The starting design is a 69-residue helical minibinder against the exosome complex component CSL4 from land plants (Embryophyta). It has no reliably predicted position on the target. All structures and binding outcomes here are computed, and none is measured.

Target sequence: MAMEVAEEEEGKEVMVTPGEVLGKASNLIPGKGAYVAPHNNTVYASLSGRRTLIPPPSPDSPDQRPTVEVTGHKAHGAVPEPGSIVIARITKVMARMASADIMCVGPKSVREKFTGTIRQQDVRATEIDKVDMHLSFRPGDIVRALVLSLGDARAYYLSTAKNELGVVSADSIAGATMVPISWTEMQCPLTGQIEQRKVAKVGG

Starting design: SEEIRRQRAEIVREIIRELLYPIKELDPDFTEEDVQRILRAVQKMNLEELLAVFKRAVRELERLRAENQ

Predicted complex (target, then binder):
């Protein structure tokens, strides 16, 4: 009761700067934008922004300390949504899908880990049954892709089925940055070896 | 071919611009003036130079994301 009243009165205008004391670690769990100094058990702000107290997830929680967070413009990353254009790094390629780490959504960074899946049918607009995933992408490739659907647990379906989507940058097996020789082939400048990719091209 | 290289360079320039703003968002020392300076420079670059800038931008964004976890 008293804590809730005091929190309401204080919390409306609490702005902090880096290095400002937020409280003791005996009373607070440090969340985003906060850290504990090990020698004095004190929680400090690591960002400028609004100090927020987050109550325990339930009254039955074994830890009843609130979590203190400092949030500002830069503490919130972008969230991919259907229709967003993303830049992602391919992490795994399988027979019918490729996995990717989403790095940014348009001009905004992604601070949390969001994964994407490019399904075989989403690689290109035509001849989808003839797509070979291992000839479209390799781990480490940087791709430009469209978010098709809101995924579950930070997982999204992605498409490269437009001309402007697909591989932007790829390294050869020899480790050199490849150059395109067609819209489906890239060449290692060190060895001359040709590798296939679903290459992004200018959409208009 | 020469046409493919030109089209590729244009899309790489576009994506460099898309990477610079996430970098600016995460790096307090990287300014709008820095963005505009780089964007002016890339207009004169060939494809190989553009890919080098692109790879540096990707690595910088990855570094900044790791630092801001």
């Amino acid at each position: 009761m008293a804590m809730e009243v005091a929190e309401e009165e204080e919390g409306k205008e609490v702005m902090v700067t880096p290095g400002e004391v937020l409280g003791k670690a005996s009373n607070l769990i440090p969340g985003k934008g906060a850290y504990v100094a090990p020698h004095n058990n004190t929680v400090y702000a690591s960002l400028s922004g609004r100090r927020t107290l987050i109550p325990p997830p339930s009254p039955d929680s074994p830890d009843q300390r609130p979590t203190v967070e400092v949030t500002g413009h830069k503490a919130h990353g972008a969230v991919p949504e259907p229709g967003s254009i993303v830049i992602a790094r391919i992490t795994k390629v399988m027979a019918r899908m490729a996995s990717a780490d989403i790095m940014c959504v348009g001009p905004k960074s992604v601070r949390e880990k969001f994964t994407g899946t490019i399904r075989q049918q989403d690689v290109r607009a035509t001849e989808i049954d003839k797509v070979d995933m291992h000839l479209s992408f390799r781990p480490g490739d940087i791709v430009r892709a469209l978010v098709l659907s809101l995924g579950d647990a930070r997982a999204y379906y992605l498409s490269t089925a437009k001309n402007e989507l697909g591989v932007v940058s790829a390294d050869s097996i020899a480790g050199a940055t490849m150059v395109p020789i067609s819209w489906t082939e890239m060449q290692c400048p060190l060895t001359g070896q040709i590798e296939q990719r679903k290459v992004a091209k200018v959409g208009g | 071919s020469e046409e493919i290289r030109r089209q590729r360079a244009e899309i790489v320039r576009e994506i460099i611009r898309e990477l610079l703003y996430p970098i600016k968002e995460l790096d307090p020392d990287f300014t709008e003036e820095d963005v505009q300076r780089i964007l002016r420079a890339v207009q004169k670059m060939n494809l190989e130079e553009l890919l080098a800038v692109f790879k540096r931008a990707v690595r910088e964004l990855e570094r900044l994301r790791a630092e801001n976890q």

## I4M

With I4M, in the binder's first helix, predicted binding is about the same. Neither design settles into a dependable pose, so contacts say nothing about this exchange of hydrophobic side chains. The starting design stays.

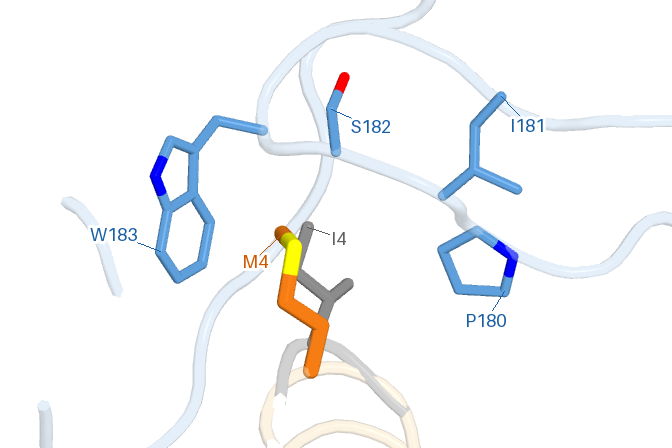
I4M beside target P180, I181, S182 and W183, with the old side chain gray, the new one orange and target residues blue. Dashes in these pictures mark polar contacts in a single prediction; the discussion ignores those that don't recur across predictions.

## E25K/E62K

The E25K/E62K candidate is predicted to bind worse. It reverses a charge in both the first and third helices, but its placement remains uncertain and neither substitution can be blamed alone. Both glutamates are kept.

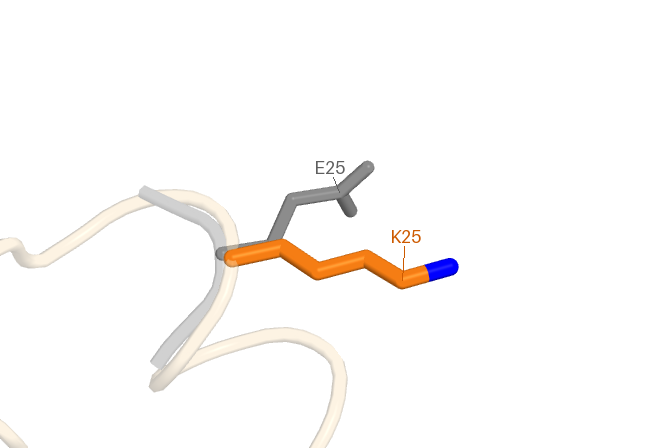
E25K, with the old binder laid onto the new pose and no target residue close enough to draw.

## E18D

E18D is predicted to bind better and becomes the best design so far. The first-helix side chain keeps its charge but loses a methylene group. The binder now has a well-defined pose, with D18 against the target loop at G106 and P107. A shorter side chain may fit more easily beside this exposed backbone.

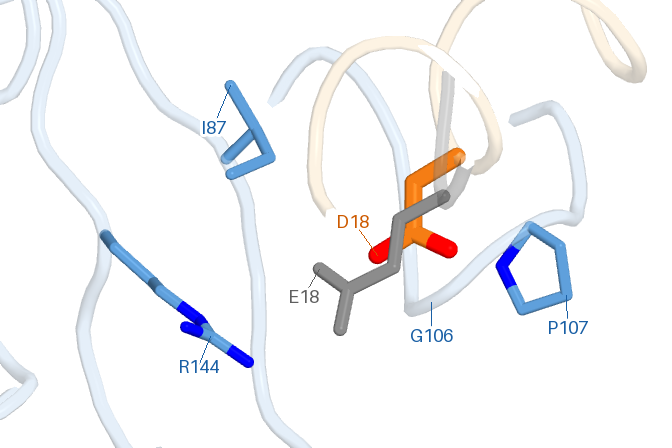
E18D with target I87, G106, P107 and R144.

## Q7Y/F54D

Adding Q7Y/F54D is expected to give a far weaker binder, and the pair is dropped. Beforehand, binder Q7 rests on target W183 and V202, while F54, in the third helix, covers target strand residues I142, V168 and S169. Afterwards the pose is uncertain. A carboxylate on that largely hydrophobic patch is plausibly costly, though Y7 may contribute.

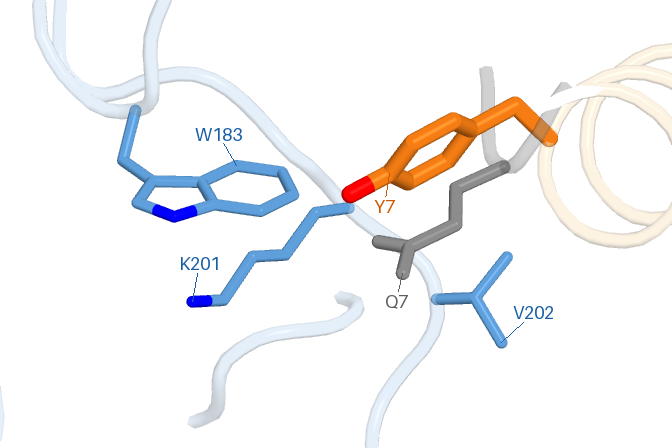
Q7Y near target W183, K201 and V202, with the variant laid onto the earlier design's pose.

## E25R

The E25R candidate underperforms badly in silico. Binder E25 hydrogen-bonds to S109 in the target loop, whereas the arginine version cannot be placed reliably. Replacing an acceptor with a longer, positively charged donor probably disrupts that pairing. E25 stays.

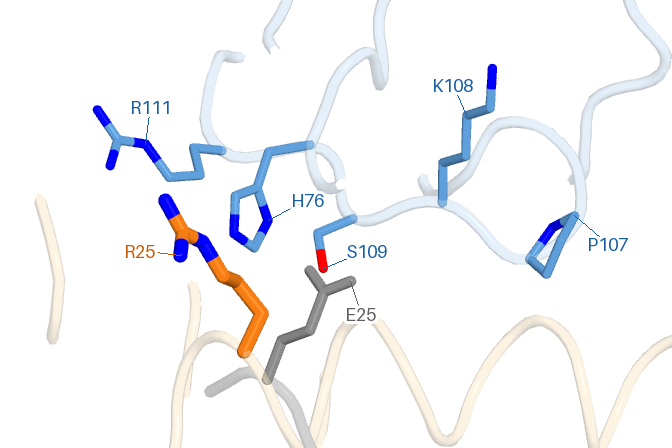
E25R with target H76, P107, K108, S109 and R111.

## Q7Y/D18L

Q7Y/D18L is predicted to bind far worse than the best design so far, and neither first-helix substitution is kept. Binder Q7 lies against target W183 and V202, and binder D18 against target G106 and P107, but the new candidate has no dependable pose. Tyrosine may be too bulky at 7, or leucine may suit the target loop less well than a short, polar side chain. The two effects cannot be told apart here.

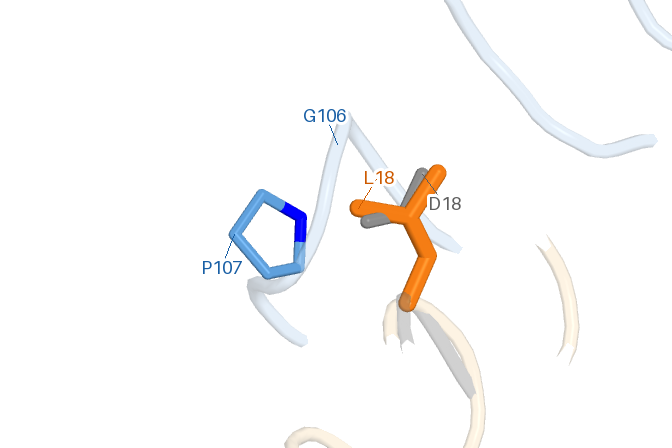
D18L near target G106 and P107, with the variant laid onto the earlier design's pose.

## R8H

With R8H, the binder is predicted to bind much more tightly, making R8H/E18D the best design so far. Binder R8 hydrogen-bonds to the backbone of target V167 and A200. H8 bonds to that of V168 and A200, and still lies against V168 and P180. Elsewhere, binder I4 gains target I181 and binder V58 loses target I142. The compact ring may satisfy the backbone with less flexibility to give up than arginine.

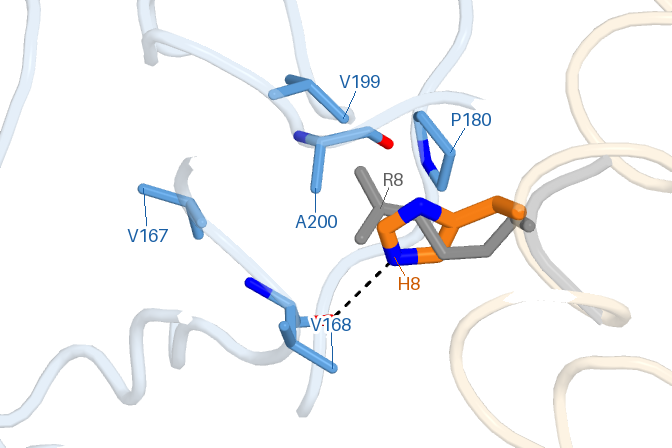
R8H with target V167, V168, P180, V199 and A200.

## D18F/E48P

The modelled interface deteriorates sharply with D18F/E48P, and neither is kept. Binder F18 touches target G106 as D18 does, but P48 lacks the steady contact of E48 with target V179. Binder P22 gains target C104, while binder L26 loses target R111. Proline could disturb the third helix, and phenylalanine could suit the loop poorly, but the effects are not separated.

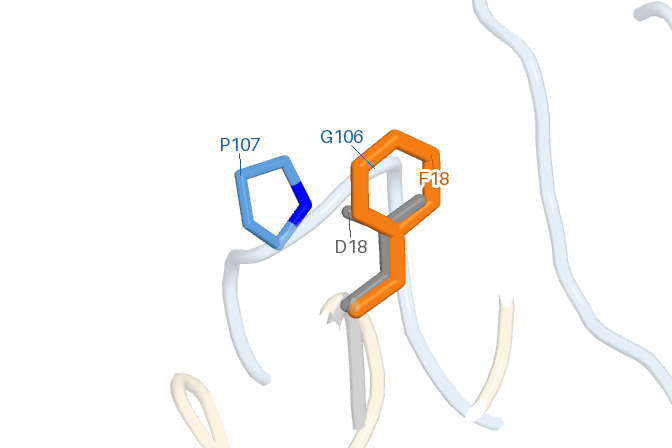
D18F beside target G106 and P107.

## V12W

V12W is predicted to bind far more weakly. Binder V12 only grazes target V168, whereas W12 hydrogen-bonds to its backbone and leans on P180. However, binder H8 loses both its bond and its packing with V168, picking up target W183, and binder E48 leaves target V179. The indole appears to displace a more useful neighbor, so V12 stays.

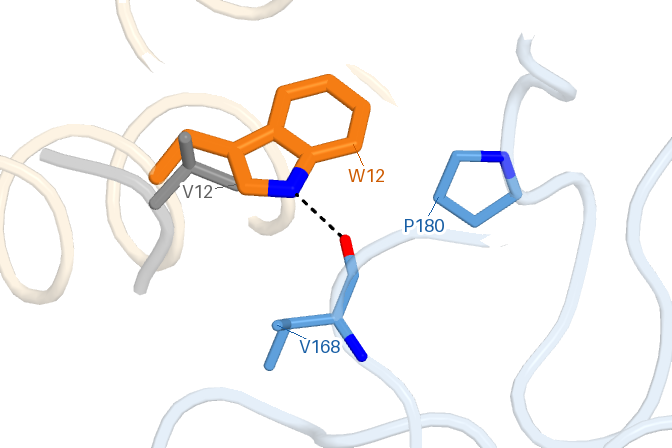
V12W with target V168 and P180.

## D18Y/Y21W

The D18Y/Y21W candidate is expected to be a much weaker binder and is set aside. Binder Y18 reaches target P107 as well as G106, but W21 only brushes P107, where Y21 sits firmly. Binder L26 also loses target R111. The enlarged side chains may compete for room along the loop.

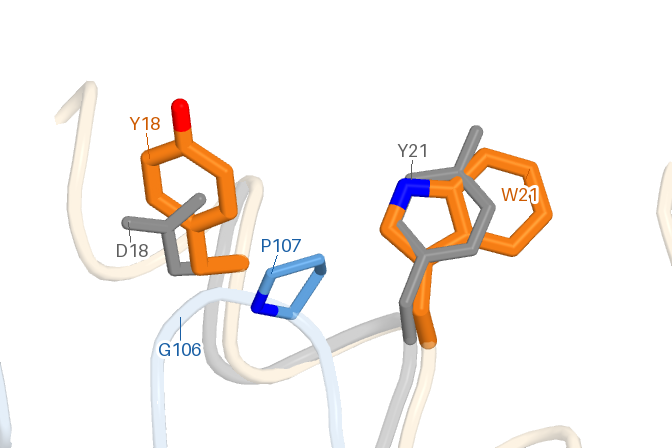
D18Y and Y21W beside target G106 and P107.

## Q7N

Q7N leaves predicted binding essentially unchanged. The shorter amide keeps contact with target W183 and V202, adds K201 and hydrogen-bonds to the V202 backbone. These additions bring no clear benefit, and Q7 is retained.

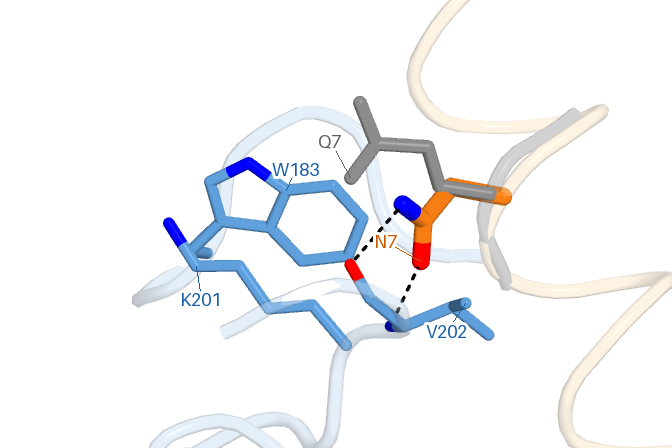
Q7N with target W183, K201 and V202.

## F54Y

With F54Y, the design is predicted to bind far worse. The ring still meets target I142 and S169 but loses V168. Binder L47 and L61 also part from target V179 and M103, respectively, while binder R5 gains V179. The added hydroxyl seems to fit this hydrophobic patch poorly and may shift the third helix. F54 stays.

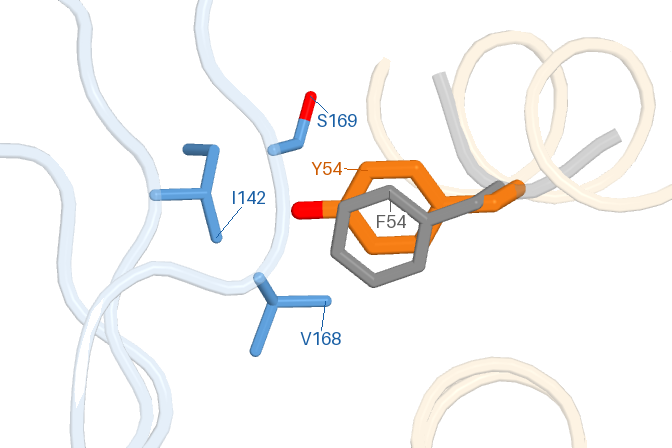
F54Y with target I142, V168 and S169.

## D18I

D18I underperforms in silico and is not kept. Either side chain touches target G106, and binder L19 and P22 gain target I87 and C104, respectively. The contacts do not explain the decline, although it fits a preference for a short, polar residue here.

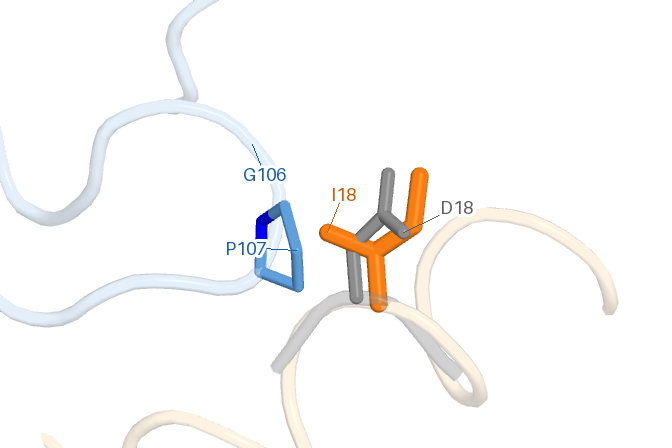
D18I beside target G106 and P107.

## P22Q

P22Q makes the modelled interface deteriorate greatly. Binder P22 lies along target P107, K108 and S109. Q22 hydrogen-bonds to their backbone and presses against C104, K108 and S109. Meanwhile, binder I15, Y21 and L26 lose target R144, P107 and S109, respectively. The longer side chain may prop its neighbors away from the target, and it is not carried forward.

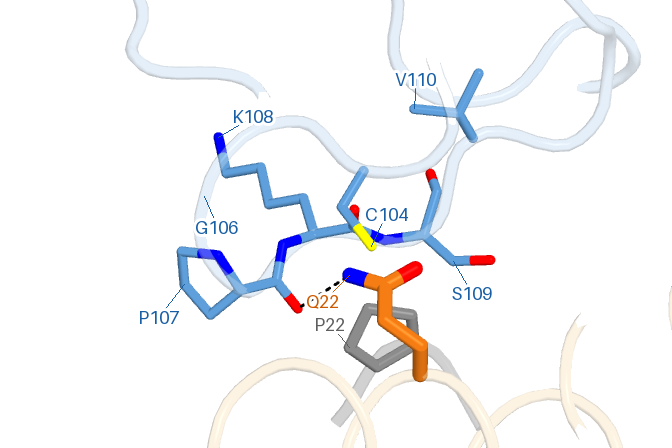
P22Q with target C104 and the loop from G106 to V110.

## R65V

The R65V candidate is predicted to bind more weakly. Binder R65, late in the third helix, hydrogen-bonds to the backbone of target I102 and V110, while valine merely touches V110. Binder L61 gains target C104, but binder D18 and Y21 lose target G106 and P107. Arginine's reach and donor groups probably matter, and R65 stays.

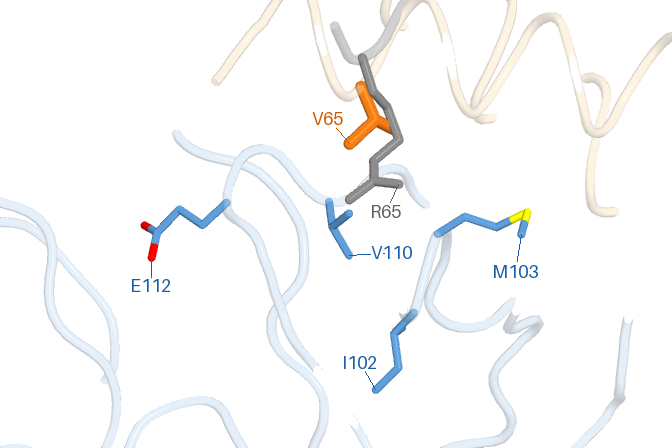
R65V with target I102, M103, V110 and E112.

## I15V/P22A

With I15V/P22A, the modelled interface improves, and both are carried forward. Binder V15 keeps the contacts of I15 with target I87 and V168 but not R144. A22 still touches target S109 and trades packing against P107 and K108 for a backbone-to-backbone hydrogen bond with P107. Binder E25 gains target K108. Alanine supplies the backbone NH that proline lacks, which may help, but neither substitution is tested alone.

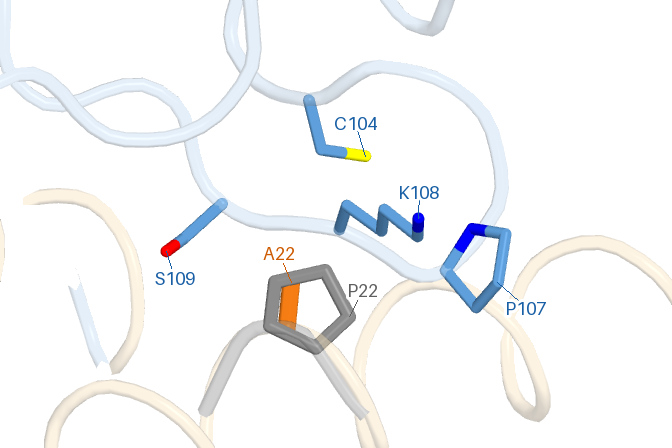
P22A with target C104, P107, K108 and S109, with the old binder laid onto the new pose.

## What the target wants

The best design overall is R8H/I15V/E18D/P22A. It has a confidently modelled interface and is predicted to bind far better than the start.

Final design: SEEIRRQHAEIVREVIRDLLYAIKELDPDFTEEDVQRILRAVQKMNLEELLAVFKRAVRELERLRAENQ

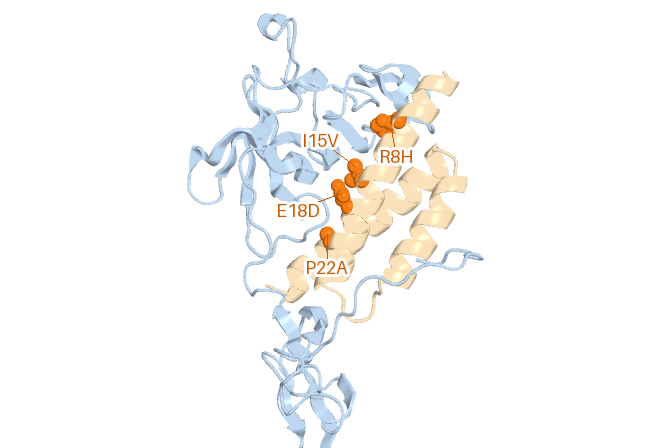
The final complex, with the target pale blue, the binder pale orange and side chains that differ from the start as orange spheres.

On the binder's first helix, the predictions favor histidine at 8, bonding to the backbone of target V168 and A200, amid the binder's hydrophobic I4, I11 and V15. Either glutamine or asparagine serves at 7. Along the target's G106 to S109 loop, they favor a short aspartate at 18, a small residue at 22 and glutamate at 25.

On the third helix, they favor phenylalanine at 54 over target I142 and V168, and arginine at 65 reaching the target backbone. Binder V58 and L61 cover target M103, while binder E14, K55, E62 and R65 form salt bridges with target R144, D171, R89 and D101, respectively.

The predictions disfavor bulk at 12, 18 and 22, a polar group at 54, a positive charge at 25 and a short hydrophobic side chain at 65. They also argue against gaining a hydrogen bond at the expense of neighboring contacts.